# Fitting a nanobody to a hydrophobic helical surface

A patch of leucine, valine and alanine bordered by charged residues poses a double problem: a binder must cover the nonpolar center without crowding it, while accommodating the charges at the rim. Here that patch belongs to a TIGR03757 family integrating conjugative element protein from *Halorhodospira*, and the binder was a nanobody. All structures and outcomes below were computed by structure prediction, not measured in a laboratory.

Target sequence: MMRRCLPPLLLITLAPLVAWADQRIEVFVADEKTETKARQAASSQAAIYRVDQVQQRLRALESQLPDDPDEALDQARRSLNEAEKQRLEEALRAVALAVGLGIDQVPAVVIDRAAVVYGTTDPGEARQYLREAKDVP

Starting nanobody: EVQLVESGGGLVQPGGSLRLSCAASGRTSSLDYVGWFRQAPGQEREFVALIYLSSGITDYSDSAKGRFTISRDNAKNTVYLQMNSLKPEDTGVYFCAAWGLRGGIRYYWGQGTQVTVSS

In silico complex, binder last:
Amino acid sequence: MMRRCLPPLLLITLAPLVAWADQRIEVFVADEKTETKARQAASSQAAIYRVDQVQQRLRALESQLPDDPDEALDQARRSLNEAEKQRLEEALRAVALAVGLGIDQVPAVVIDRAAVVYGTTDPGEARQYLREAKDVP
Amino acid sequence: EVQLVESGGGLVQPGGSLRLSCAASGRTSSLDYVGWFRQAPGQEREFVALIYLSSGITDYSDSAKGRFTISRDNAKNTVYLQMNSLKPEDTGVYFCAAWGLRGGIRYYWGQGTQVTVSS
Repeated sequence: MMRRCLPPLLLITLAPLVAWADQRIEVFVADEKTETKARQAASSQAAIYRVDQVQQRLRALESQLPDDPDEALDQARRSLNEAEKQRLEEALRAVALAVGLGIDQVPAVVIDRAAVVYGTTDPGEARQYLREAKDVP
Repeated sequence: EVQLVESGGGLVQPGGSLRLSCAASGRTSSLDYVGWFRQAPGQEREFVALIYLSSGITDYSDSAKGRFTISRDNAKNTVYLQMNSLKPEDTGVYFCAAWGLRGGIRYYWGQGTQVTVSS
């Protein structure tokens, strides 16, 4: 493929997308309603964390009670148990992350680990608030 | 409303052990979790371990797995972090945090205790 000059318009188009893609956006929510709003508002690059799921994941893991030692069947059960353990670990890490970042309310949007905006699930709205706050002397 | 006091930090040689304590007082019944975080100079605060108070289930960072054990004594409202096989990269200030999620997030930090691992 020949690497010739790309049209200037194509380079301009990529720059805004790259800038959006480079920001670290983390959204913290505590229920399904706000999680749904966050997913509807977020780009594919926002990470969305539920901070209320530890008990549900513990119950799901506990429902997978004792194994028959049949090796082939036990391997399938171990794989399912491992998936639920992963979900529990994710739920625990979401809570630890929120606390480590100093999140004391939900919903919250964290931008670049540098700013937190509460009361919204929408990264665009959060950015607007931060731009307006910076413009005040 | 909840106060946390860490203790047990100090200077230790590589391969040594320390036990950190986090004593909680005040309205501790609203808490769901207790955890340990650490911060080395110039670094972000890093998750180490947590315990879910209702069930006792625990989770650890990759760097803590196999070397550190979080446990609790509910009668004393105290959570422990047993740290074995300590390495220089474990050096930092260790913070206890406690939090609950009902009625919004509420969390509390202790002031931290210094852990230094060097010869």

Residues are numbered sequentially along each chain, not by an antibody scheme. Each variant changed the nanobody and was compared with the parent, the best design up to that point.

## 1. L50I

Leu50, in CDR2, rested against the target's Leu92. With isoleucine there, the variant was about as good a predicted binder as the parent, which was retained. Ile50 also reached target Val95 and Ala96, but the salt bridge from binder Glu44 to target Arg113 disappeared. Extra contacts did not amount to an advantage.

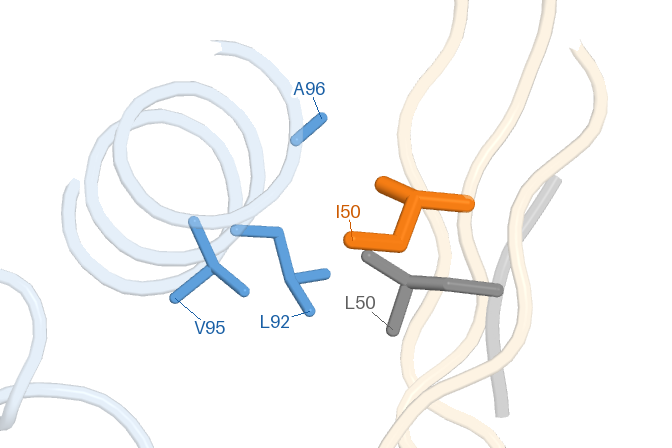
L50I beside target Leu92, Val95 and Ala96, with the old side chain gray, the new one orange and target residues blue. In every panel, a dashed line is a polar contact in that particular model; the text counts only contacts that most of the models share.

## 2. A97L

Ala97, at the base of CDR3, only grazed the target's Val99. Leucine made a much poorer predicted binder, with no reliable placement on the target. There may be too little room here for a larger side chain.

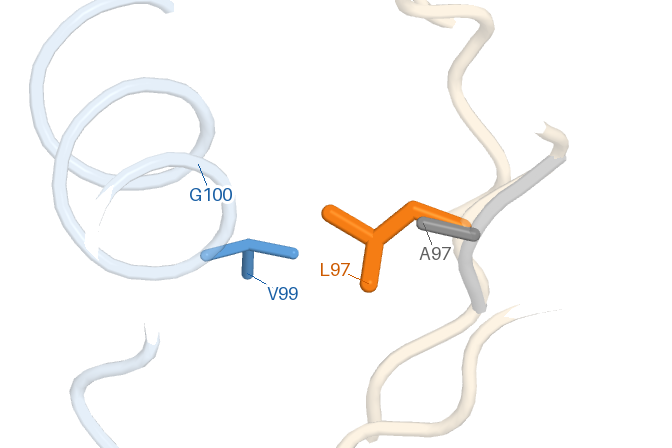
A97L laid onto the parent's pose, with target Val99 and Gly100.

## 3. I105H

In CDR3, Ile105 lay against the target's Ile103 and Asp104. The histidine variant was a poorer predicted binder, and its position was uncertain. A polar ring may be an inadequate substitute for aliphatic contact with this target loop.

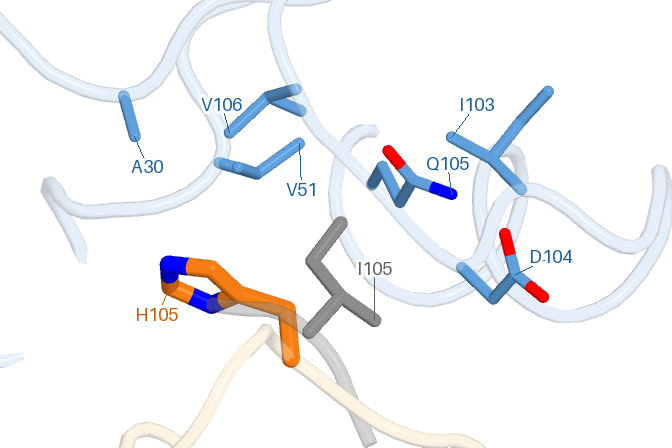
I105H laid onto the parent's pose, near target Ile103 and Asp104.

## 4. L101W

Leu101 of CDR3 touched target Val51 and Val95. Replacing it with tryptophan gave a poorer predicted binder. Trp101 kept both partners and added target Ala98, so the contacts do not explain the decline, although the rigid indole may fit awkwardly.

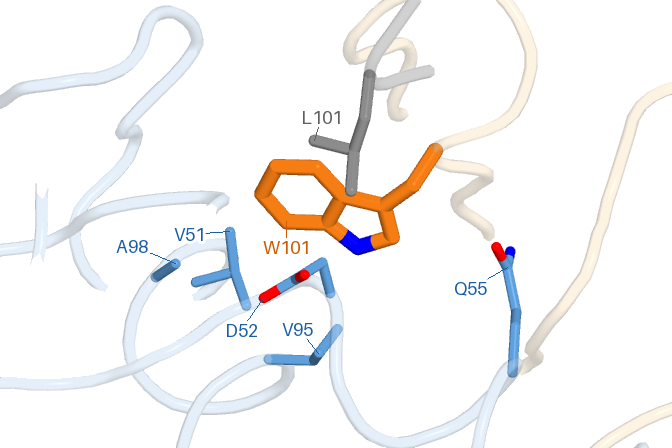
L101W among target Val51, Val95 and Ala98.

## 5. L50F

Phenylalanine next replaced Leu50, the neighbor of target Leu92. The result was a much poorer predicted binder that could not be placed with confidence. Since isoleucine was tolerated, the ring's size or shape was the likely difficulty.

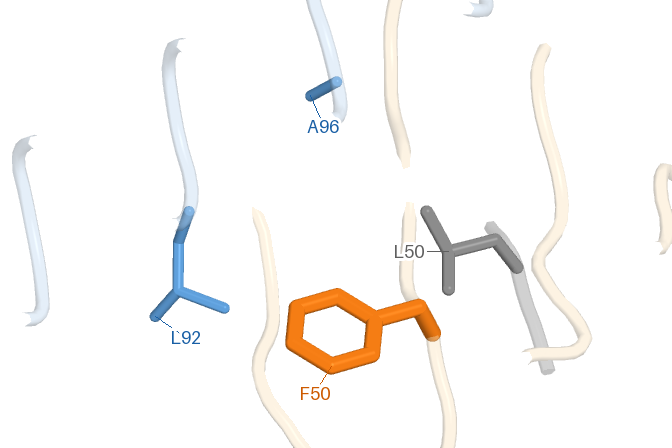
L50F with target Leu92 and Ala96.

## 6. S54K

Ser54, in CDR2, had no consistent contact with the target. Lysine produced a better predicted binder, which became the parent. Lys54 and binder Tyr52 now met target Glu62, and binder Ile57 reached target Ala76. A long, positively charged side chain plausibly suits this acidic spot on the rim.

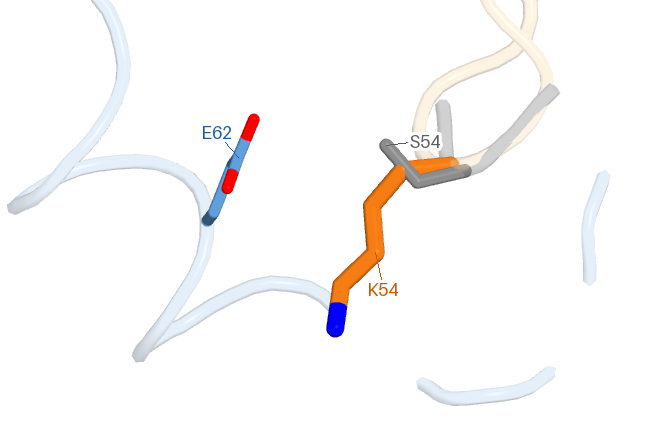
S54K beside target Glu62, with the old binder laid onto the new pose.

## 7. I57S

In the new parent, Ile57 of CDR2 leaned on target Ala76 and Leu88. Serine made this a much poorer predicted binder. Ser57 merely brushed target Leu58, and binder Tyr52 lost its packing against target Glu62. A small polar residue probably left nonpolar surface uncovered and the loop less well supported.

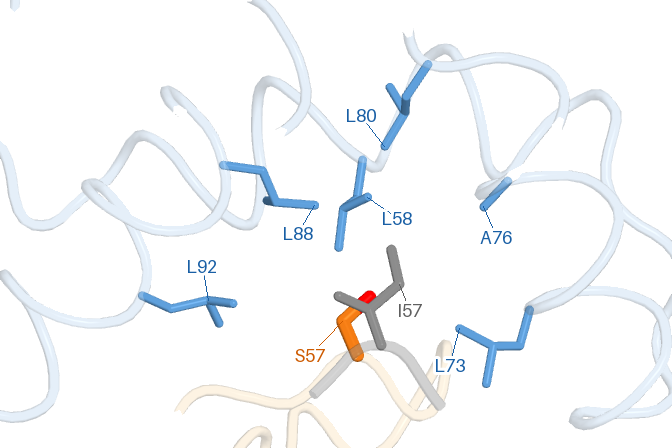
I57S with target Leu58, Ala76 and Leu88.

## 8. Y52R+Y107F

Tyr52, in CDR2, contacted target Leu58 and hydrogen-bonded to Glu62. Tyr107, in CDR3, lay along target Val99 and Gly102 through Asp104, hydrogen-bonding to the Gly102 backbone. Changing both yielded a much poorer predicted binder without a dependable pose. This variant alone could not show which change was responsible.

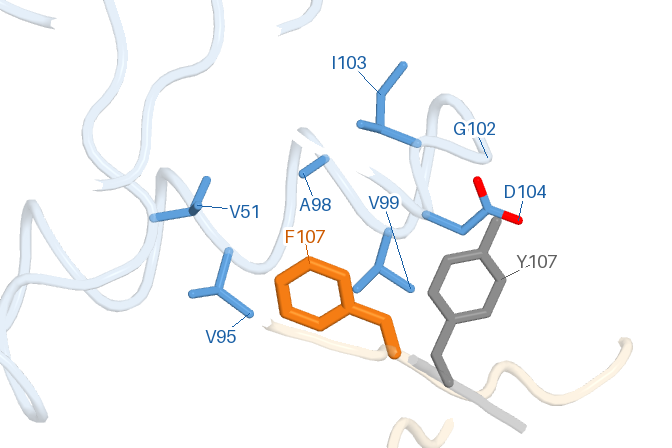
Y107F near target Val99, Gly102, Ile103 and Asp104.

## 9. L50F

Leu50 still touched target Leu92, and phenylalanine was tried again, now alongside Lys54. It was a poorer predicted binder than this parent too. Phe50 kept the Leu92 contact and binder Leu101 gained target Val54 and Gln55, but binder Ile57 lost target Ala76 and Leu88. The ring may have shifted the surrounding loops.

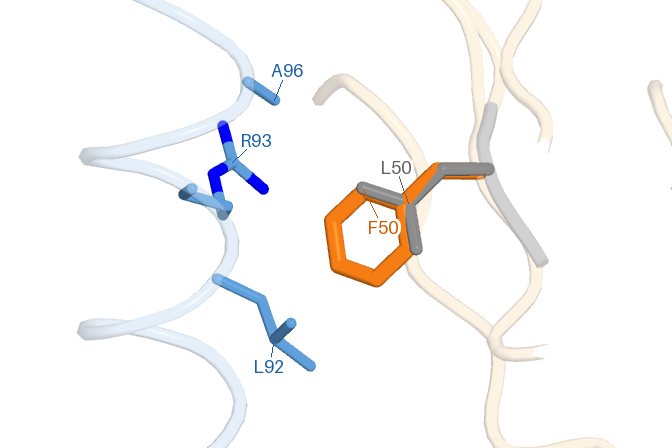
L50F beside target Leu92, Arg93 and Ala96.

## 10. I57L

Ile57, the partner of target Ala76 and Leu88, was exchanged for its isomer. The variant was a comparable predicted binder, and the parent stayed. Leu57 made only glancing contacts, spread over target Leu73, Ala76, Arg77, Leu80 and Leu88. Taken with the serine result, this suggested that nonpolar bulk mattered more than exact branching.

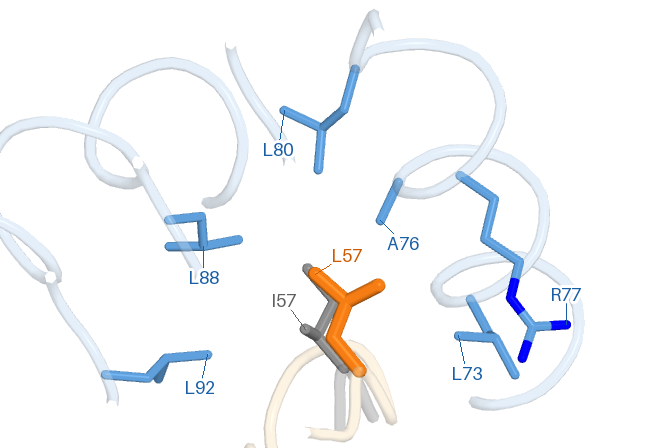
I57L among target Leu73, Ala76, Arg77, Leu80 and Leu88.

## 11. G104L

The binder's Gly104, in CDR3, was in faint contact with the target's Asp104. A poorer predicted binder resulted from placing leucine there. Leu104 only skimmed target Val106, so it may have cost the loop glycine's backbone freedom while burying little in return.

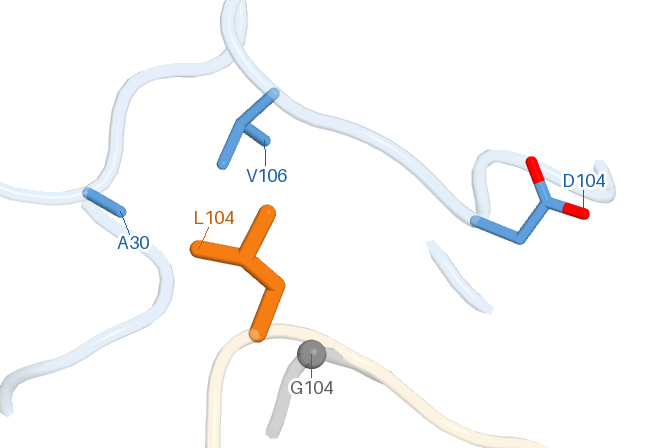
G104L near target Asp104 and Val106.

## 12. Y33F

Tyr33, in CDR1, sat against target Val54 and Leu92. Removing its hydroxyl gave a better predicted binder, and this became the parent, carrying Lys54 and Phe33. The ring kept the same partners, while binder Leu101 traded target Val95 for Gln55 and binder Ile57 lost target Ala76. These shifts offer no clear explanation, but a hydroxyl is often costly to bury among nonpolar residues.

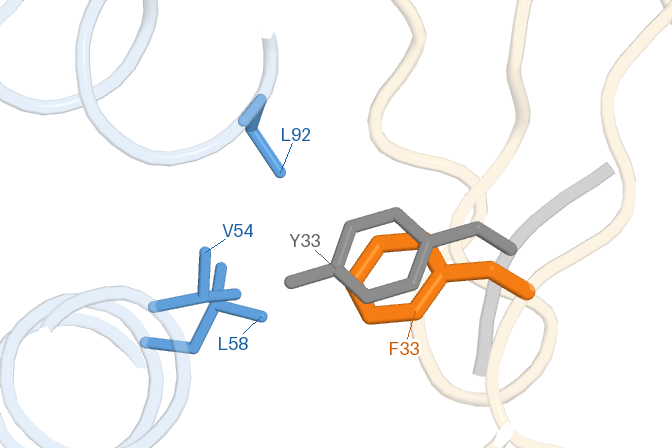
Y33F with target Val54, Leu58 and Leu92.

## 13. D59W

Asp59, in CDR2, formed a salt bridge with target Arg93 but also lay near the like-charged Glu89. The tryptophan variant was a poorer predicted binder. Trp59 touched target Leu92 and Arg93, yet the salt bridge vanished, as did a backbone hydrogen bond between binder Tyr60 and Arg93. Binder Trp99 and Tyr107 also lost contacts. These losses probably outweighed any relief from repulsion.

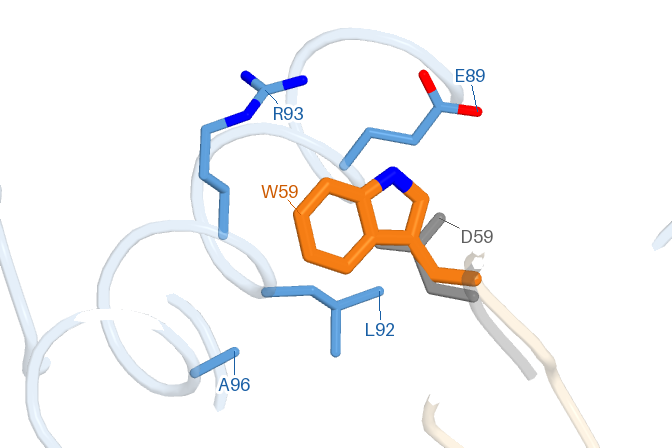
D59W with target Glu89, Leu92 and Arg93.

## 14. Y107F

Tyr107, hydrogen-bonded to the backbone of target Gly102, was now changed on its own. The variant was neither a better nor a poorer predicted binder, so the parent remained. Phe107 kept the packing without the hydrogen bond, and new contacts appeared elsewhere, including a salt bridge from binder Lys65 to target Glu89. The hydroxyl seemed dispensable, which pointed to Y52R as the likelier problem in variant 8, although the parents differed.

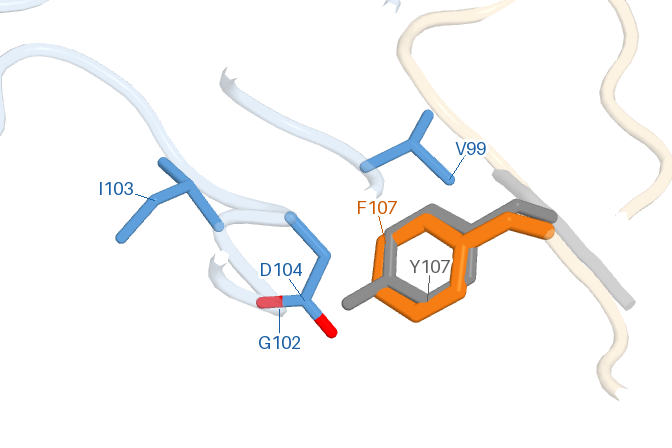
Y107F along target Val99, Gly102, Ile103 and Asp104.

## 15. S55L+Y107H

Ser55, in CDR2, lightly touched target Pro69 and Leu73, while Tyr107 still lay along target Val99 and the loop at Gly102. Together the changes made a better predicted binder, and both were kept. Leu55 settled against target Glu62, and His107 hydrogen-bonded to the backbone of target Ile103 instead of Gly102. Binder Leu101 regained target Val95, while Phe33 lost target Val54. Added packing or the relocated hydrogen bond could have helped, but neither change was tested alone.

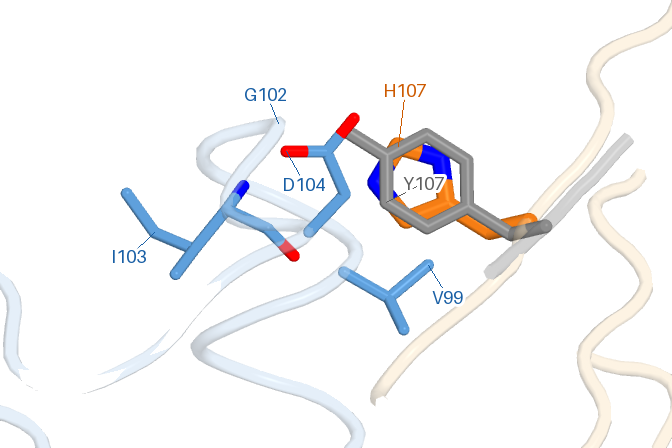
Y107H along target Val99, Gly102, Ile103 and Asp104.

## The resulting design

The best design overall, Y33F+S54K+S55L+Y107H, was a much better predicted binder than the starting nanobody. Its interface was modelled with confidence and included a salt bridge from binder Lys54 to target Glu62.

Final nanobody: EVQLVESGGGLVQPGGSLRLSCAASGRTSSLDFVGWFRQAPGQEREFVALIYLKLGITDYSDSAKGRFTISRDNAKNTVYLQMNSLKPEDTGVYFCAAWGLRGGIRHYWGQGTQVTVSS

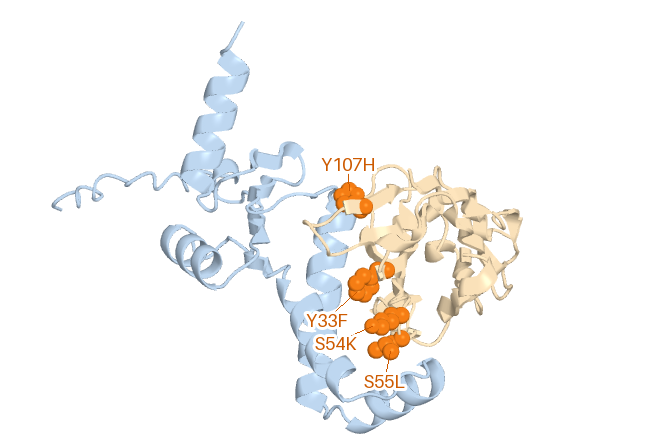
The final complex, with the target pale blue, the binder pale orange and side chains that differ from the start as orange spheres.

## What this target asks of a binder

The predictions favored a nonpolar center. Binder Phe37, Phe47, Trp99 and Trp109, never varied, covered target Val95, Ala96, Val99 and Gly100. Near target Leu92, phenylalanine was preferred to tyrosine at binder position 33, and leucine or isoleucine suited position 50. Position 57 favored a bulky aliphatic residue, although it made no firm contact in the final model. Position 107 accepted several kinds of ring against the target's loop.

At the rim, the predictions favored complementary charge: binder Lys54, flanked by Tyr52 and Leu55, at target Glu62, and binder Asp59 at target Arg93. Binder Glu44, also never varied, paired with target Arg24 and Arg113.

They disfavored extra bulk at binder positions 50, 97, 101 and 104, serine at 57, histidine at 105, tryptophan at 59 and probably arginine at 52. Fit and chemical match were better guides to predicted binding than added contact alone.